Researcher: A glutamate projects from a helix at this site on an Arm DNA-binding domain-containing protein from Alcaligenaceae. The binder is a nanobody, numbered sequentially rather than by an antibody scheme.

Target: MARIITPLTDLECRRSKLSDGKARLFDGGGLYLQLNKSGSKIWHLRFKQLNGKDSTISLGPYPDISLANARAQREEIKLLLAQNRDPIVERELLKQAAITPL

Starting binder: EVQLQESGGGLVQAGGSLRLSCAASGSIASYFRLGWYRQAPGKQREVVAVILLLGTTSYVDSVKGRFTISRDNAKNTVYLQMNSLKPEDTAVYYCNVKDIFGSGKEEWGKGTLVTVSS

Predicted complex (target, then binder):
């Protein structure tokens, strides 16, 4: 039987605390909300890069970045990967250009 | 980097409409995330609307069906069409651009005040 992740609700994002016993709240599709000891809540997206490497990026803090906004970013990143564009590779190329003077 | 300037704010009666504009000093075509945020007095800033590089949009629930975000890359401008305005929409509205590719740069405008009277 395939394991299914129940999508989050905004109430869960708003009310959940690290003291509830979970450090990460999963929405599915690689999206999760990281609960920190400081009380901050940070969206992360785990995805497989085009070269097969697993990566995680931060999408920003809740509630500045809402559940709906985080989901939209996940879907767009999936579309970029389907178009053979990898946000991690793009970021690494720009970082290399900034470090390597011509 | 780009500089952002909002315009179009002001005083409007409930039920009215406003269109906010965010003019960029340079190209916005490659930014992954363009958005409108708002901050009401005594409250935390919240995202209102986002438009992504490939055109995906998202809205906070309280404005769905009333607000529309759009981008005009030729004019380097982001818009927020606000219809059926309510007093609870009163806030300073900020334009934001973010590129999660490369440097991950984020730029903010200075904000424009929208006041909705009952």
């Amino acid at each position: 039987m395939a394991r299914i992740i129940t999508p989050l609700t905004d109430l869960e994002c708003r009310r959940s605390k690290l003291s509830d016993g979970k450090a990460r709240l999963f929405d599915g599709g690689g999206l999760y909300l990281q609960l920190n000891k400081s009380g901050s809540k940070i969206w992360h997206l785990r995805f497989k890069q085009l070269n097969g490497k697993d990566s995680t990026i931060s999408l920003g803090p809740y509630p500045d970045i809402s559940l709906a906004n985080a989901r939209a970013q996940r879907e767009e990143i999936k579309l970029l990967l389907a178009q053979n564009r990898d946000p991690i590779v793009e970021r690494e190329l720009l970082k290399q250009a900034a470090i390597t003077p011509l | 980097e780009v500089q952002l300037q909002e315009s179009g704010g002001g005083l409007v009666q409930a039920g009215g409409s406003l269109r906010l504009s965010c003019a960029a000093s340079g190209s916005i075509a490659s930014y992954f995330r363009l958005g409108w945020y708002r901050q009401a007095p005594g409250k935390q800033r919240e995202v209102v609307a986002v438009i992504l590089l490939l055109g995906t949009t998202s809205y906070v629930d309280s404005v769905k069906g009333r607000f529309t975000i759009s981008r005009d890359n030729a004019k380097n401008t982001v818009y927020l069409q606000m219809n059926s305005l309510k007093p609870e929409d009163t806030a300073v509205y900020y334009c934001n651009v973010k590129d999660i590719f490369g440097s991950g740069k984020e730029e903010w405008g200075k904000g424009t005040l929208v006041t909705v009277s009952s």

How do they meet?

Modeller: Every structure and outcome here is a computed prediction, not a laboratory measurement. That glutamate, target Glu76, hydrogen-bonds to Thr56 and the Leu54 backbone in the binder's CDR2 loop. Binder Phe32 and Leu52 rest against the same helix, while framework Arg45 forms a salt bridge with target Asp64. Each variant is compared with the incumbent, the best design so far.

Researcher: Is Leu52Asn likely to make the binder stickier?

Modeller: No, likely far less sticky. Leucine covers target Ala72, Gln73 and Glu76, whereas the variant has no reliable placement. A small polar amide probably covers this helical surface poorly.

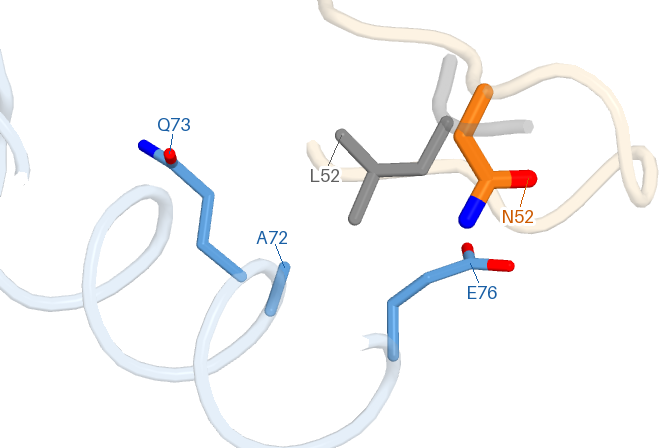
Leu52Asn is overlaid on the earlier pose near target Ala72, Gln73 and Glu76, with the old side chain gray, the new orange and target residues blue. Throughout, dashed lines are the polar contacts of just the one model drawn; the description keeps to bonds found in a majority of the models.

Researcher: Does Arg33Ser with Leu54Tyr give the target a stronger partner?

Modeller: No, a much weaker one is predicted. In CDR1, Arg33 hydrogen-bonds to target Gln73 and the Leu59 backbone, while binder Leu54 lies against target Glu76 and Leu80. The variant cannot be placed with confidence, and neither mutation can be blamed alone.

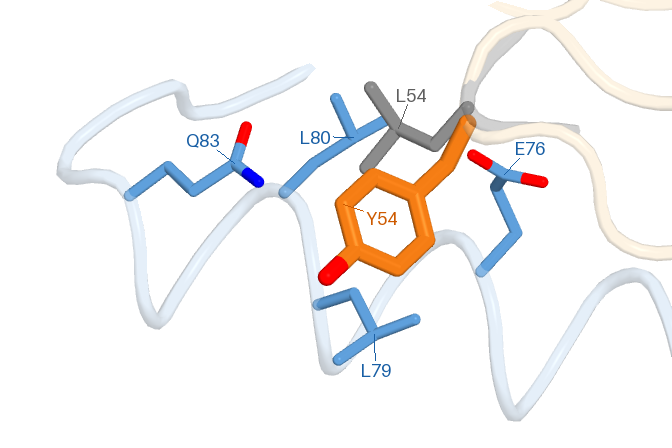
Leu54Tyr is overlaid on the earlier pose near target Glu76, Leu79 and Leu80.

Researcher: Is Leu52Gln good or bad news for binding?

Modeller: Bad news: predicted binding suffers. Leucine's fit against target Ala72, Gln73 and Glu76 again gives way to an uncertain pose. Both amides lose, suggesting that this position needs a hydrophobic side chain.

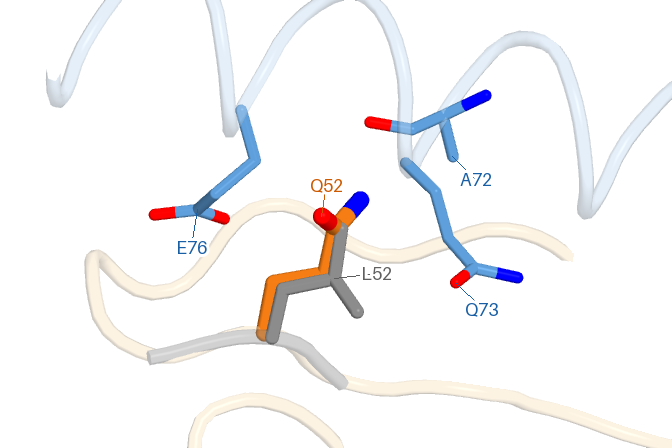
Leu52Gln is overlaid on the earlier pose near target Ala72, Gln73 and Glu76.

Researcher: Should Ser58Asn make the binder stickier?

Modeller: Yes, likely stickier, and it becomes the incumbent. This CDR2 serine only grazes target Asn69 and Ala72, whereas asparagine settles against Asn69, probably through its longer reach. Binder Thr56 also gains a backbone hydrogen bond to target Glu76.

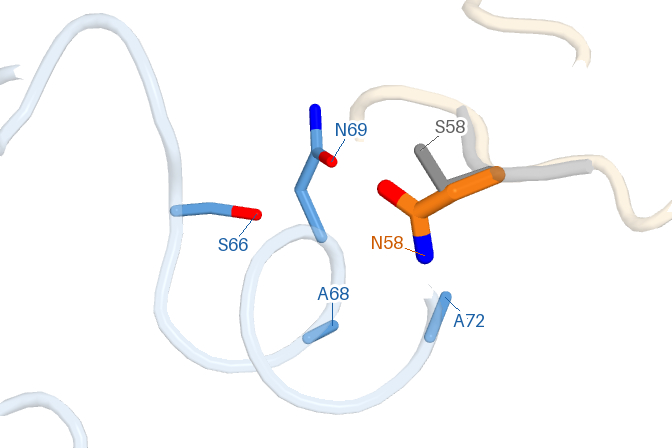
Ser58Asn is shown near target Asn69 and Ala72, with the old binder overlaid on the new pose.

Researcher: Would Arg33Asn with Lys98Arg make a stronger partner?

Modeller: Yes, a stronger one is predicted, and both carry forward. Binder Asn33 gives up arginine's hydrogen bonds and rests against target Gln73. In CDR3, Arg98 reaches target Gly60, where lysine has no consistent contact. The binder's Gly55 backbone also gains a bond to target Glu76. Either mutation could be responsible.

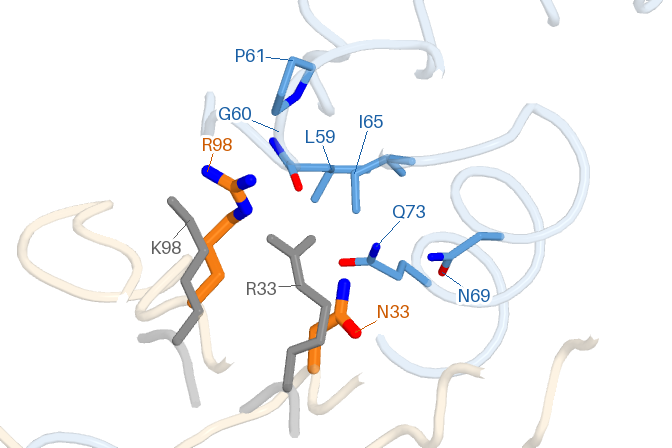
Arg33Asn and Lys98Arg are shown with target Leu59, Gly60, Ile65 and Gln73.

Researcher: What is the news for Ser30Arg with Leu54Phe?

Modeller: Predicted binding suffers badly. In CDR1, Ser30 touches target Arg91, Leu94 and Lys95; arginine loses that fit and puts a positive charge beside Arg91. Binder Phe54 keeps target Glu76 and Leu80 but loses Leu79. Repulsion and poorer packing may both contribute.

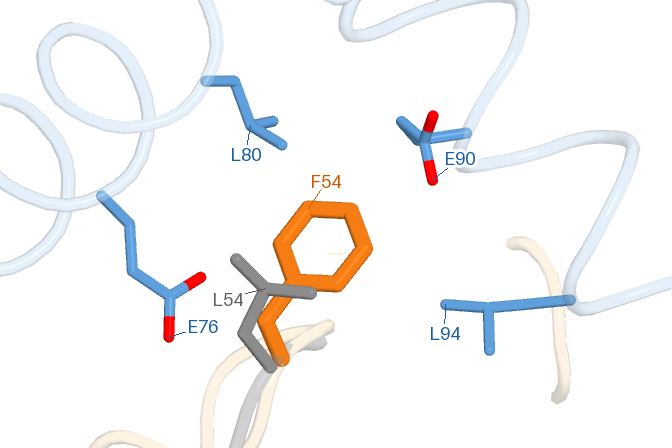
Leu54Phe is shown near target Glu76 and Leu80, with the old binder overlaid on the new pose.

Researcher: Is Phe101Glu likely to make the binder stickier?

Modeller: No, likely about unchanged, so the incumbent stays. This CDR3 phenylalanine contacts target Ile57, Ile77, Pro87, Ile88 and Arg91, a patch that glutamate only skims. New contacts, including binder Asp99 with target Arg91 and binder Ile100 with target Ile77, may compensate.

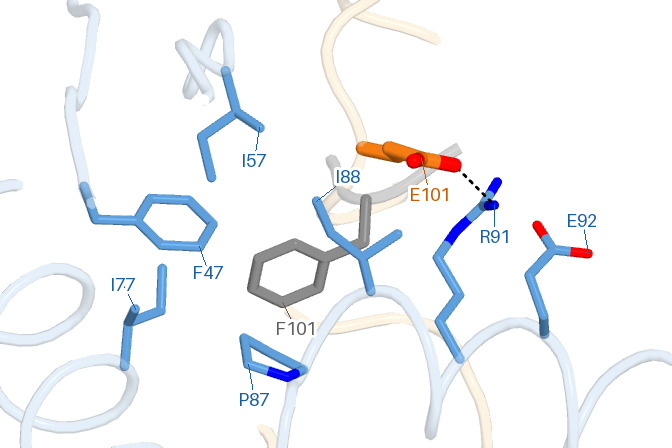
Phe101Glu is shown with target Ile57, Ile77, Pro87, Ile88 and Arg91.

Researcher: Does Leu54Ile give the target a stronger partner?

Modeller: No, a weaker one is expected. The backbone bond to target Glu76 survives, but contact with Leu79 and Leu80 disappears, as does binder Gly55's bond to that glutamate. Isoleucine branches nearer the backbone, so shape probably matters here as well as hydrophobicity.

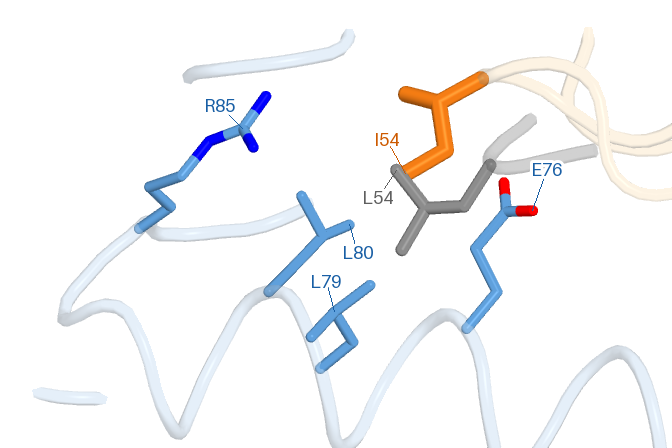
Leu54Ile is shown with target Glu76, Leu79 and Leu80.

Researcher: Is Ser30Ala with Ser103Thr good or bad news?

Modeller: Neutral news for predicted binding, and neither is kept. Binder Ala30 retains target Leu94 but loses Arg91 and Lys95, apparently at little cost. Position 103, in CDR3, only brushes target Arg91 with either side chain.

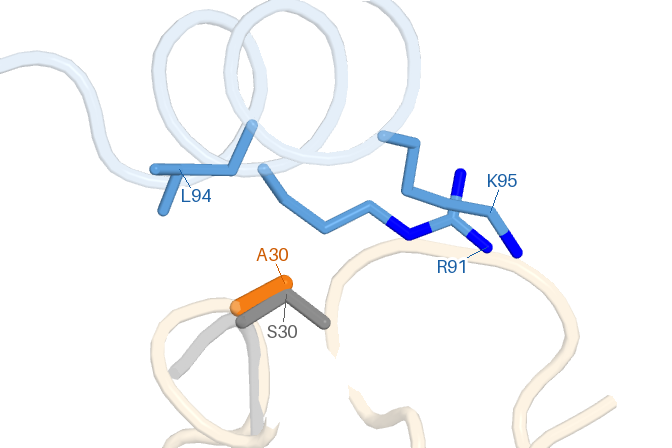
Ser30Ala is shown with target Arg91, Leu94 and Lys95.

Researcher: Should Ile100Leu make the binder stickier?

Modeller: No, likely much the same, so isoleucine stays. Either side chain at this CDR3 position lies on target strand residues Ile57 and Leu59, a hydrophobic match. Contacts gained and lost elsewhere seem to balance.

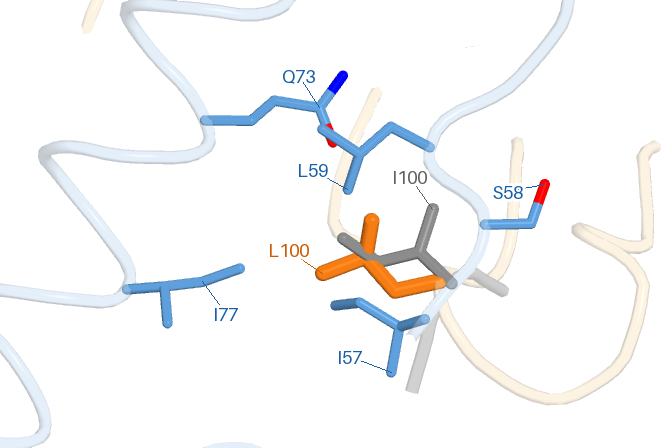
Ile100Leu is shown with target Ile57, Ser58 and Leu59.

Researcher: Would Leu34Lys make a stronger partner?

Modeller: Yes, a stronger one is predicted, and it becomes the incumbent. Neither residue at this CDR1 position touches the target consistently, so the contacts do not explain the gain.

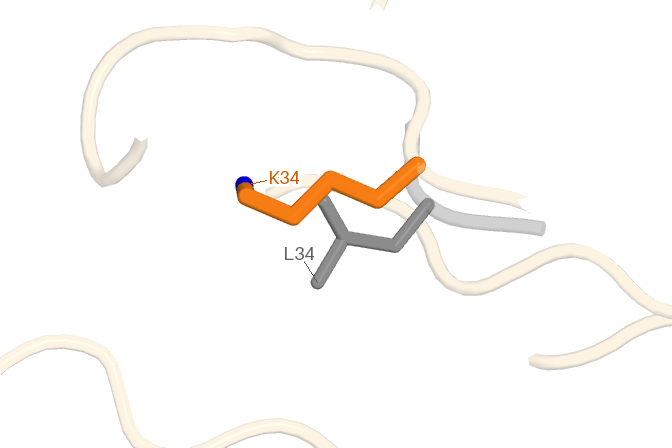
Leu34Lys is shown with no target residue close enough to draw.

Researcher: What is the news for Gly55His with Phe101Tyr?

Modeller: Predicted binding falls sharply, and the pose shifts. Binder His55 loses glycine's backbone bond to target Glu76. Binder Tyr101 keeps target Ile88 and Arg91 but loses Ile57 and Pro87. Glycine's flexibility may help CDR2 curl around the glutamate, though the two effects cannot be separated.

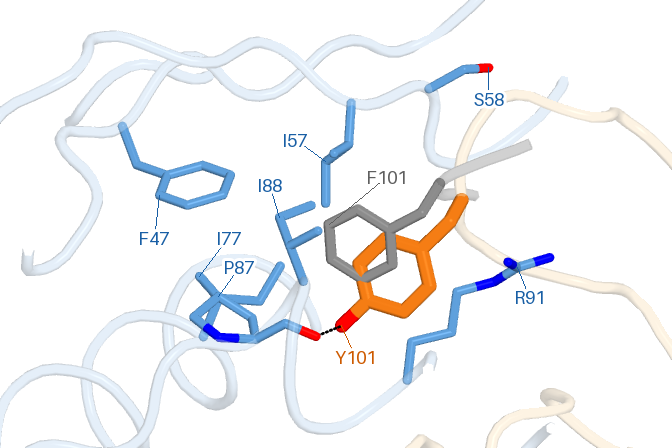
Phe101Tyr is shown with target Ile57, Pro87, Ile88 and Arg91.

Researcher: Is Asn33Val likely to make the binder stickier?

Modeller: No, likely far less sticky. In this incumbent, asparagine only grazes target Ile65, Asn69 and Gln73. Valine makes no lasting contact, the binder shifts, and its Arg98 leaves target Gly60. Such light contacts hardly explain the drop; an effect on loop shape is possible.

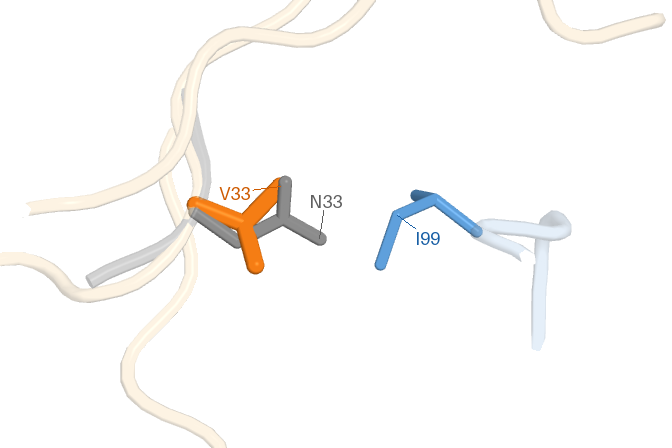
Asn33Val is shown with target Ile99, with the old binder overlaid on the new pose.

Researcher: Does Leu53Ile with Arg98Gly give the target a stronger partner?

Modeller: No, a far weaker one is expected. In CDR2, Ile53 keeps the backbone bond to target Glu76 and adds contact with Leu94. Binder Gly98 loses target Gly60, and binder Glu106 ends up near the similarly charged target Asp64. Removing arginine may rearrange CDR3, but neither mutation is tested alone.

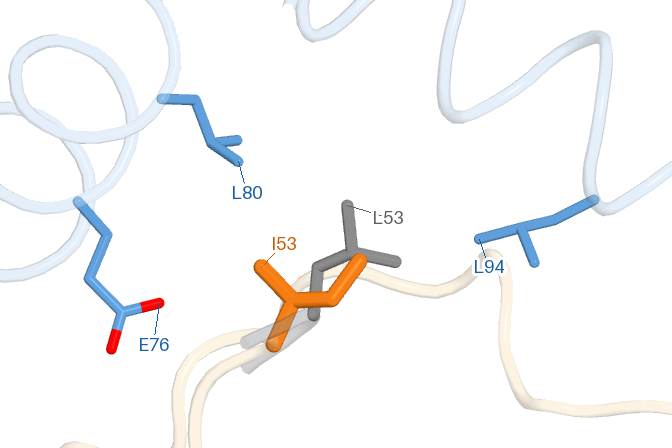
Leu53Ile is shown with target Glu76, Leu80 and Leu94.

Researcher: Is Ser30Gln with Phe101Leu good or bad news?

Modeller: Good news: predicted binding rises, and both are kept. Binder Gln30 rests against target Arg91 and Lys95, which this incumbent's serine scarcely reaches. Binder Leu101 retains target Pro87 and Arg91 while giving up Ile57 and Ile88. A long, uncharged amide plausibly suits the basic patch, but the credit belongs to the pair.

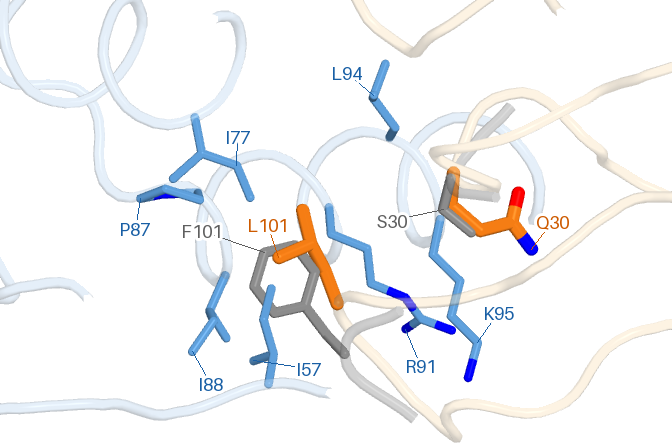
Ser30Gln and Phe101Leu are shown with target Pro87, Arg91, Leu94 and Lys95.

Researcher: Should Ile100Leu make this incumbent stickier?

Modeller: No, likely less sticky. Leucine keeps target Ile57 but now loses Leu59, and binder Leu101 leaves target Pro87. The same mutation is neutral in the earlier design, so its effect may depend on the neighboring side chain at 101.

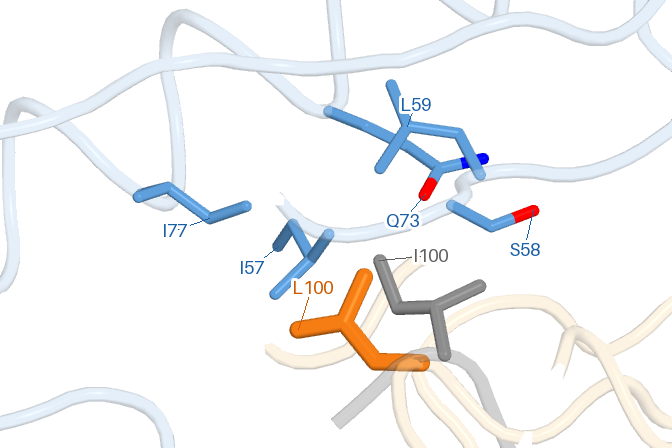
Ile100Leu is shown with target Ile57, Leu59 and Ile77.

Researcher: Which design is best overall?

Modeller: The one carrying Ser30Gln, Arg33Asn, Leu34Lys, Ser58Asn, Lys98Arg and Phe101Leu. It is predicted to bind far better than the start, with a confidently modelled interface.

Final binder: EVQLQESGGGLVQAGGSLRLSCAASGSIAQYFNKGWYRQAPGKQREVVAVILLLGTTNYVDSVKGRFTISRDNAKNTVYLQMNSLKPEDTAVYYCNVRDILGSGKEEWGKGTLVTVSS

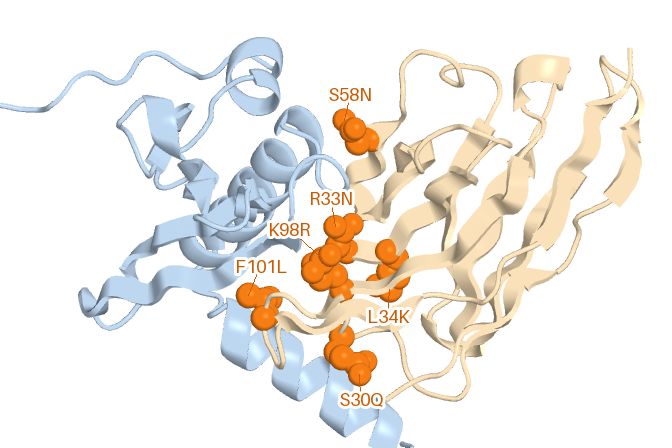
The final complex has the target in pale blue and the binder in pale orange, with side chains that differ from the start as orange spheres.

Researcher: What does this target want from a binder?

Modeller: The predictions favor a CDR2 that surrounds target Glu76 with hydrogen bonds from the backbone of binder residues 53 to 56 and the Thr56 side chain. Hydrophobic binder residues Phe32, Leu52 and Leu54 cover the surrounding helix. Binder Ile100 and Leu101 extend that coverage to target Ile57, Leu59 and Pro87, although position 101 tolerates some variety. Salt bridges join binder Arg45 to target Asp64 and binder Asp99 to target Arg91.

On the binder, they also favor Asn58, the unexplained Lys34, and the pairs Asn33 with Arg98 and Gln30 with Leu101. They disfavor amides at 52, isoleucine at 54, valine at 33 and, in the final design, leucine at 100. From paired mutations only, they caution against aromatics at 54, arginine at 30, His55 with Tyr101, and Ile53 with Gly98.